# Mutating an antibody Fv against mouse UPF0598 protein C8orf82 homolog

Target, UPF0598 protein C8orf82 homolog from Mus musculus: MWPPSGAVRNLALVLARSQRARTCSGVERVSYTQGQSPEPRTREYFYYVDHQGQLFLDDSKMKNFITCFKDLQFLVTFFSRLRPNHSGRYEASFPFLSLCGRERNFLRCEDRPVVFTHLLASDSESPRLSYCGGGEALAIPFEPARLLPLAANGRLYHPAPERAGGVGLVRSALAFELSACFEYGPSSPTVPSHVHWQGRRIALTMDLAPLLPAAPPP

Starting Fv, numbered sequentially along each chain: VH: QVQLVQPGAEVKKPGTSVKLSCKASGYTFTSYYMHWVRQAPGQGLEWIGEINPSGGWKNYNQKFKGRATLTVDKSTSTAYMELSSLRSEDTAVYYCAKEPGWSSIYRSHGMDVWGQGTLLTVSS VL: DIVMTQSPDSLAMSLGERVTLNCKASQSVTTYVSWYQQKPGQSPKLLIYYASKLESGVPDRFSGSGSATDFTLTISSVQAEDVADYHCQQYKDIPDTFGQGTKLEIK

Predicted starting complex, target first:
Amino acid sequence: MWPPSGAVRNLALVLARSQRARTCSGVERVSYTQGQSPEPRTREYFYYVDHQGQLFLDDSKMKNFITCFKDLQFLVTFFSRLRPNHSGRYEASFPFLSLCGRERNFLRCEDRPVVFTHLLASDSESPRLSYCGGGEALAIPFEPARLLPLAANGRLYHPAPERAGGVGLVRSALAFELSACFEYGPSSPTVPSHVHWQGRRIALTMDLAPLLPAAPPP
Amino acid sequence: QVQLVQPGAEVKKPGTSVKLSCKASGYTFTSYYMHWVRQAPGQGLEWIGEINPSGGWKNYNQKFKGRATLTVDKSTSTAYMELSSLRSEDTAVYYCAKEPGWSSIYRSHGMDVWGQGTLLTVSS
Amino acid sequence: DIVMTQSPDSLAMSLGERVTLNCKASQSVTTYVSWYQQKPGQSPKLLIYYASKLESGVPDRFSGSGSATDFTLTISSVQAEDVADYHCQQYKDIPDTFGQGTKLEIK
């Protein structure tokens, strides 16, 4: 059904290289203190989201599955209030902001602030993608036609809420599962032309491509 | 084993000042906001203010009109609340209370650990 | 300042009964509400934060609910050790404010 060989192997290989190339070399040059209050009635906290959709304190020394935030209500609150950072503070280093009561919660990302982690079954025929550990409360309709495999970094992308940048990353484990559904054209062996989903052959729109960088940073 | 230790009582005359102490132990003092709350006899709880021990950032209830001053001593893990121009209506139990930190797994809020309180009596 | 109004001012319950305590904010505080238990002669003890999250070590007979302006604390089956004053608190905006308290007694 799907071409099983080169595309899946190529995507996984490029994903591995891209992950190593995107380490956090610039973070240590930004000066802040967790819980700082530069103005009355406001507190500021600083966060990082990795390519797995795991949320951390930005200054956490260890960032892995054990040390990430897991509280569902906190994650739902944080990501549901995410917006572009237009606060005038830390905009270059922290492109996103979550406003939670008195807290300005600055967010920087390894790739995208929205990282889809699970495909959720629905009582309707329309499956949903959940992101950043929020389960059903942080989920959007799955749009297979708008999946975008990006050859430059080997990652897979999907539409996300506009307030969070419009494009989300599909985490590598989920991307690997979905890539089994891709079909490749005769003239493009590394970029799929179609996805087979629920018995339908669906042409990929590629309409997200302008929203993504042409090449990863060095 | 997190503890906030306060002296049991202070007696002061109107018009003077008091500096109440709160000694913290069992956690990283500079990583958590410290709150001060008072309770007049038979009355409810009243928030005085908060301080971040790391950078000294403070917020106050305006009711205290600059009479309250919050400070910390990082080397002794001790928070202080100074109240000036004392009045008889400042007679109350004064608590320090720690805001919970948040772990890598959870984010919590509120005031999770309280001192036993210092009874301040203001009378002539 | 955001005013937190608790009701009732006091109540007396039989052991094992369900208790509901109410707290109303003068304006929306979203879910930034905590509940405290204060036994006679003791400092307050945190029960509930974020309107509905149970603090570690608190018995599961306690629960909280509500958002915006209307909040409740529920004790599903009241025990003798639950005799206390109960306070709600908002922490959405400075100054933090507490309700006047509800006194719970056993009949």

All structures and binding effects here were computed, not measured, and could be mistaken.

## Trial 1: heavy Trp57Ser and Trp102Phe, light Tyr50Phe

Heavy Trp57Ser and Trp102Phe with light Tyr50Phe were worth a look, because they were predicted to impair binding severely. Heavy Trp57 had rested against target Thr33, Gln36 and Ser37, heavy Trp102 against target Leu57, and light Tyr50 against target Gln73. The variant could not be placed reliably. Every mutation shrank an aromatic side chain, so lost contact surface was a plausible cause.

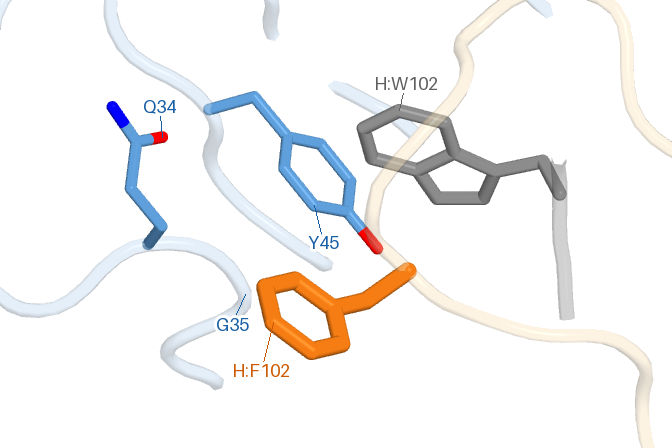
Heavy Trp102Phe near target Gln34, Gly35 and Tyr45, with the old binder overlaid on the new pose, the old side chain gray, the new one orange and target residues blue. Each close-up shows one of several predicted models, with close polar atoms joined by dashes; the description keeps to bonds found in a majority of the models.

## Trial 2: heavy Ser103Ile, light Tyr32Met and Tyr50Leu

For the variant with heavy Ser103Ile and light Tyr32Met and Tyr50Leu, predicted binding was far worse. Heavy Ser103 had only grazed target Phe69, while light Tyr32 and Tyr50 had leaned on target Cys100 and Gln73, respectively. No dependable pose emerged. The light chain may have needed its flat rings, though the heavy mutation could also have contributed.

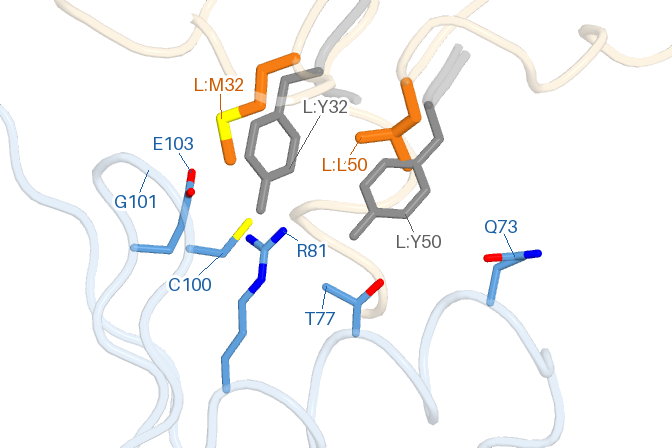
Light Tyr32Met and Tyr50Leu near target Gln73, Thr77, Cys100 and Gly101.

## Trial 3: heavy Asn59Ala, light Ile94Trp

When introduced into the starting binder, heavy Asn59Ala and light Ile94Trp impaired predicted binding. Alanine lost the asparagine's hydrogen bond to the backbone of target Arg41. Tryptophan kept the isoleucine's contacts with target Arg41 and Arg102 and added a bond to that same backbone. Elsewhere, heavy Ile105 let go of target Lys70 and heavy Arg107 of target Phe74, and the new contacts apparently failed to compensate.

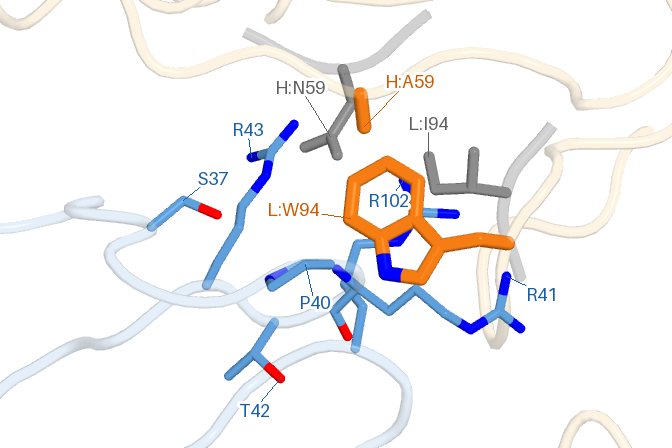
Light Ile94Trp and heavy Asn59Ala near target Pro40, Arg41 and Arg102.

## Trial 4: heavy Tyr33Trp and His109Tyr, light Tyr50Trp

Engineered into the running best, heavy Tyr33Trp and His109Tyr with light Tyr50Trp tightened modelled binding, and all were carried forward. Heavy Trp33 kept the hydrogen bond to the target Gly35 backbone and the contact with target Arg43, while its packing shifted from target Gly35 to Ser37. Heavy Tyr109 lay against target Glu103 and hydrogen-bonded to it, where histidine had scarcely reached. Light Trp50 extended beyond target Gln73 to Phe74 and Thr77. Larger rings probably filled the interface better, but their individual contributions were not separated.

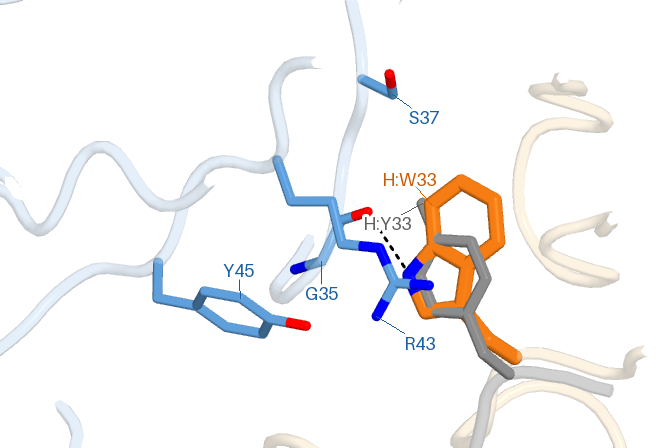
Heavy Tyr33Trp near target Gly35, Ser37, Arg43 and Tyr45.

## Trial 5: heavy Trp33Tyr, light Trp50Met

Heavy Trp33Tyr with light Trp50Met deserved attention, because the pair sharply weakened predicted binding. Heavy Trp33 had covered target Ser37 and Arg43, and light Trp50 the target's helical Gln73, Phe74 and Thr77. The variant had no trustworthy pose. Since the starting design had docked with heavy Tyr33, the flexible methionine was the likelier culprit, though it was not tested alone.

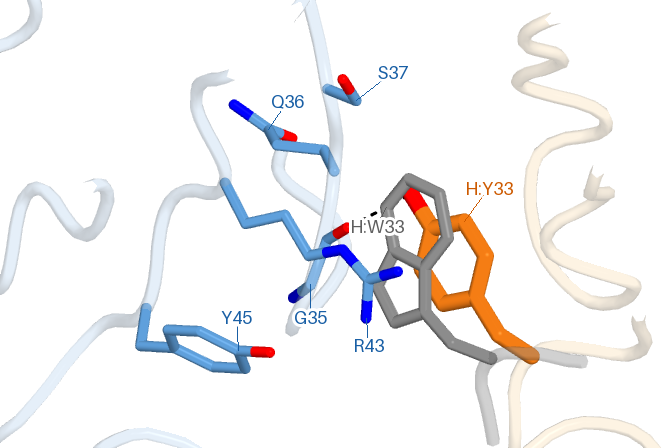
Heavy Trp33Tyr near target Gly35, Ser37 and Arg43.

## Trial 6: heavy Ser104Ile and Arg107Phe

For the heavy Ser104Ile and Arg107Phe variant, the interface was computed to bind far worse. Heavy position 104 only brushed target Phe69 either way. Heavy Phe107 touched target Gln73 and Phe74 but could not replace the arginine's salt bridge to target Glu103, which also lost its hydrogen bond from heavy Tyr109. Stripping partners from that carboxylate probably outweighed the added hydrophobic contact nearby.

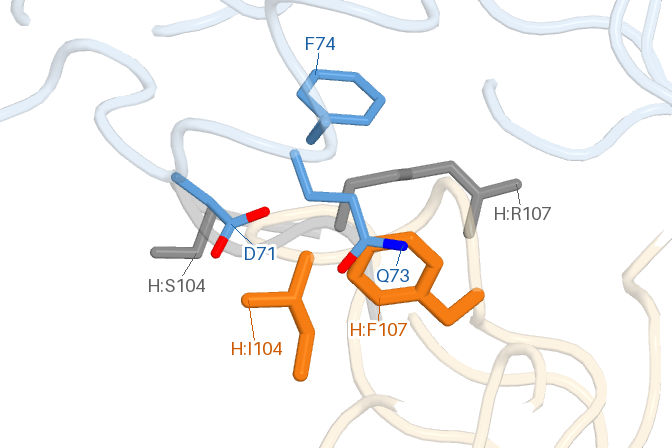
Heavy Arg107Phe and Ser104Ile near target Asp71, Gln73 and Phe74, with the old binder overlaid on the new pose.

## Trial 7: heavy Trp33Tyr and Arg107Lys

When introduced together, heavy Trp33Tyr and Arg107Lys greatly impaired predicted binding. The arginine had contacted target Tyr45 and Phe74 while pairing with target Glu103, and the new contacts could not be established. Lysine keeps the charge but lacks the flat guanidinium group, so shape may have mattered. Losing tryptophan beside target Ser37 and Arg43 could also have hurt.

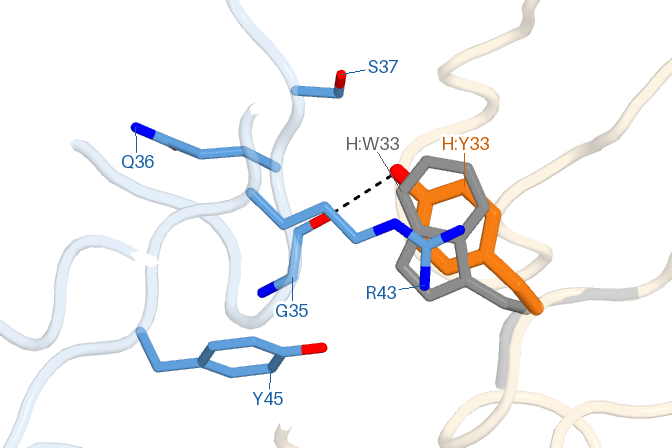
Heavy Trp33Tyr beside target Gly35, Gln36, Ser37, Arg43 and Tyr45.

## Trial 8: heavy Ile105Gly, light Thr30Asp

Built into the running best, heavy Ile105Gly and light Thr30Asp strengthened predicted binding, and both were kept. Heavy Ile105 had merely skimmed target Phe69, whereas glycine made a backbone-to-backbone hydrogen bond with target Lys70. Isoleucine had made that bond in the starting design, so glycine was not required for it, but its flexibility perhaps eased the fit. Light Thr30 had lacked a steady partner, and aspartate formed a salt bridge with target Arg81.

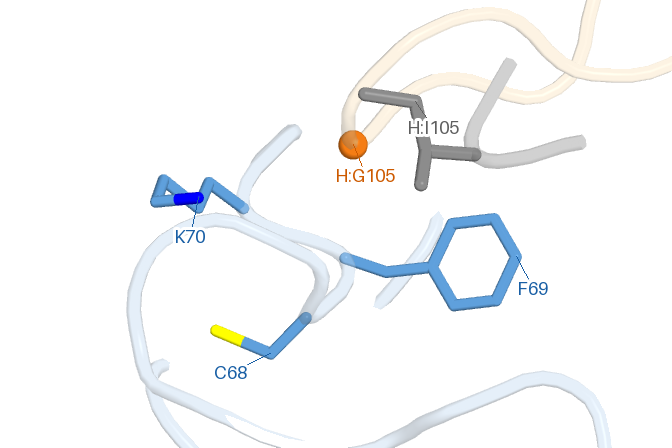
Heavy Ile105Gly near target Cys68, Phe69 and Lys70, with the old binder overlaid on the new pose.

## Trial 9: light Ile94Phe

Light Ile94Phe was informative, because it hardly moved predicted binding, and it was not kept. The new residue preserved the contacts with target Arg41 and Arg102 and also reached target Thr42. Among other shifts, heavy Glu50 lost its salt bridge to target Arg102, so gains and losses may have cancelled.

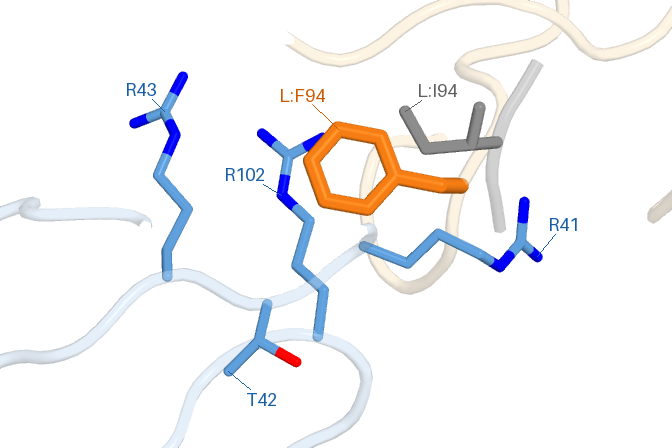
Light Ile94Phe near target Arg41, Thr42, Arg43 and Arg102.

## Trial 10: light Ile94Tyr

For the light Ile94Tyr variant, modelled binding was about the same, and the running best stood. Tyrosine retained the isoleucine's contacts and added a hydrogen bond to target Arg43. That gain was possibly offset, since heavy Glu50 again lost its bridge to target Arg102, and heavy Trp102 and Gly105 lost their bonds to target Tyr47 and Lys70.

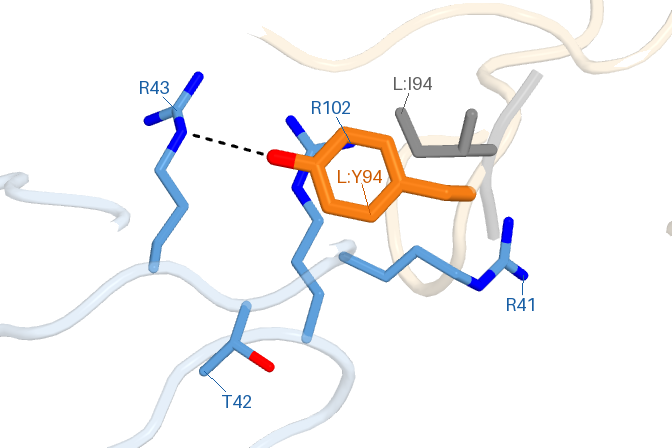
Light Ile94Tyr near target Arg41, Thr42, Arg43 and Arg102.

## Trial 11: light Asp96Tyr

When introduced into this binder, light Asp96Tyr had little effect on predicted binding and was not carried forward. The aspartate had paired with target Arg102 in the starting design, but made only marginal contact in the running best. Tyrosine lay against that arginine and hydrogen-bonded to it. The contacts did not explain why this brought no benefit.

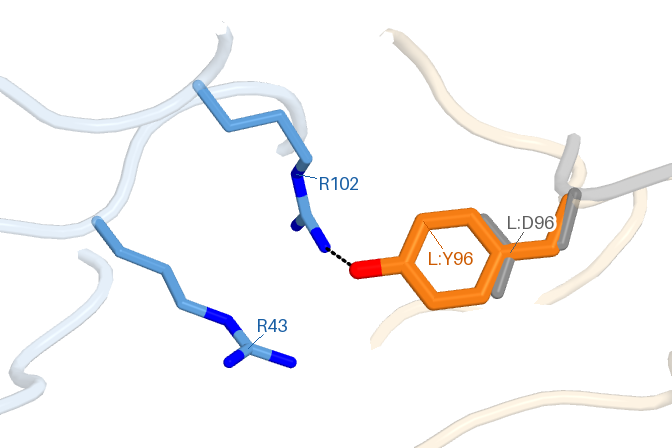
Light Asp96Tyr near target Arg43 and Arg102.

## Trial 12: heavy Gly105Ile, light Asp30Arg

Engineered into the running best, heavy Gly105Ile and light Asp30Arg loosened computed binding drastically. The replaced residues had supplied the backbone bond to target Lys70 and the salt bridge to target Arg81, and the variant found no convincing placement. Repulsion between light Arg30 and target Arg81 was a reasonable suspect, alongside a stiffer heavy loop.

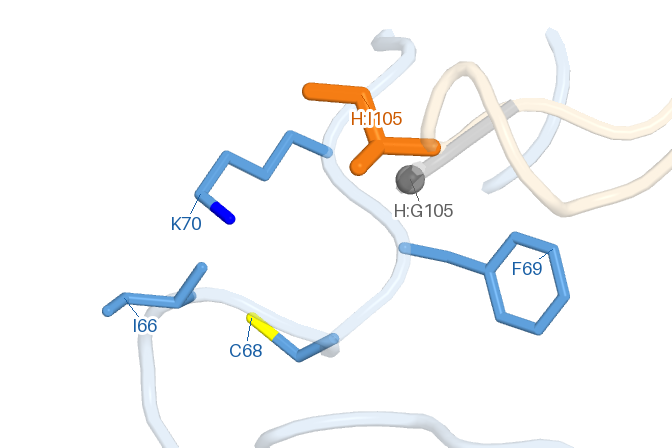
Heavy Gly105Ile near target Ile66, Cys68, Phe69 and Lys70.

## Trial 13: light Ile94Leu

Light Ile94Leu merited a look, because it slightly improved predicted binding and entered the running best. Like isoleucine, leucine sat against target Arg41 and Arg102 and bonded to the former through its own backbone. The unchanged contacts did not explain the gain, though different branching may have fitted a little better.

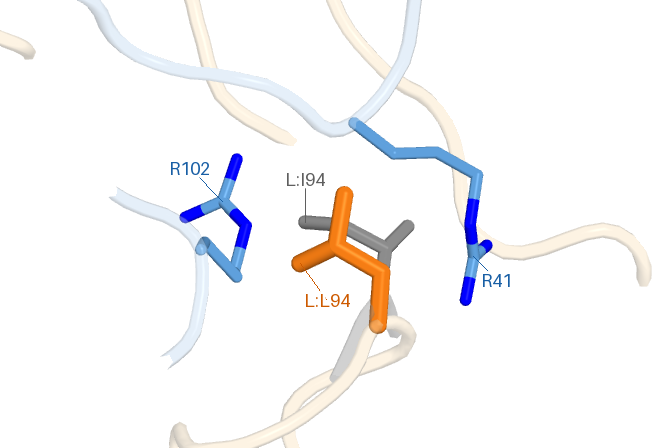
Light Ile94Leu near target Arg41 and Arg102.

## Trial 14: heavy Trp102Leu and Gly105Ile, light Asp30Trp

For the variant with heavy Trp102Leu and Gly105Ile and light Asp30Trp, binding was predicted to be far worse. Heavy Leu102 still touched target Gln34, Tyr45 and Leu57, but lost target Phe69 and the hydrogen bond to target Tyr47. Heavy Ile105 traded the bond with target Lys70 for contact with target Thr67. Light Trp30 lay across target Arg81, Cys100 and Gly101 without a salt bridge. Packing seemingly could not replace these polar interactions.

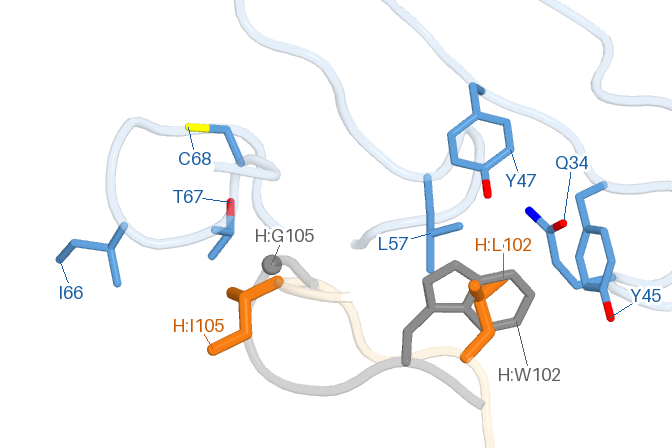
Heavy Trp102Leu and Gly105Ile near target Gln34, Tyr45, Tyr47, Leu57 and Thr67.

## What this target wants from a binder

The best design came from trial 13, with a confidently modelled interface and far better predicted binding than the start. It carried heavy Tyr33Trp, Ile105Gly and His109Tyr, and light Thr30Asp, Tyr50Trp and Ile94Leu.

Final Fv: VH: QVQLVQPGAEVKKPGTSVKLSCKASGYTFTSYWMHWVRQAPGQGLEWIGEINPSGGWKNYNQKFKGRATLTVDKSTSTAYMELSSLRSEDTAVYYCAKEPGWSSGYRSYGMDVWGQGTLLTVSS VL: DIVMTQSPDSLAMSLGERVTLNCKASQSVDTYVSWYQQKPGQSPKLLIYWASKLESGVPDRFSGSGSATDFTLTISSVQAEDVADYHCQQYKDLPDTFGQGTKLEIK

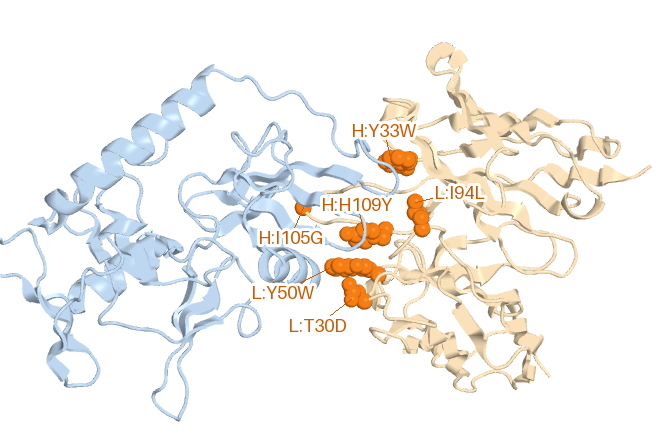
The final complex, with the target pale blue, the binder pale orange and side chains that differ from the start as orange spheres.

The predictions favored large aromatics: heavy Trp33 and Trp57 along the target loop around Ser37, heavy Trp102 by target Tyr47 and Phe69, light Tyr32 by target Gly101, and light Trp50 on the target helix at Phe74. They also favored complementary polar groups, with heavy Arg107 and Tyr109 at target Glu103 and light Asp30 at target Arg81, plus glycine at heavy 105 beside the target Lys70 backbone. These preferences came from grouped mutations. The salt bridges from heavy Glu50 and Glu99 to target Arg43, and from light Lys53 to target Asp71, were present at both start and finish but never tested directly.

Light 94 and 96 were more tolerant, with a slight predicted preference for leucine at 94. The predictions argued against combinations that shrank the interface aromatics, replaced heavy Arg107, or restored bulk at heavy 105 while removing the negative charge facing target Arg81.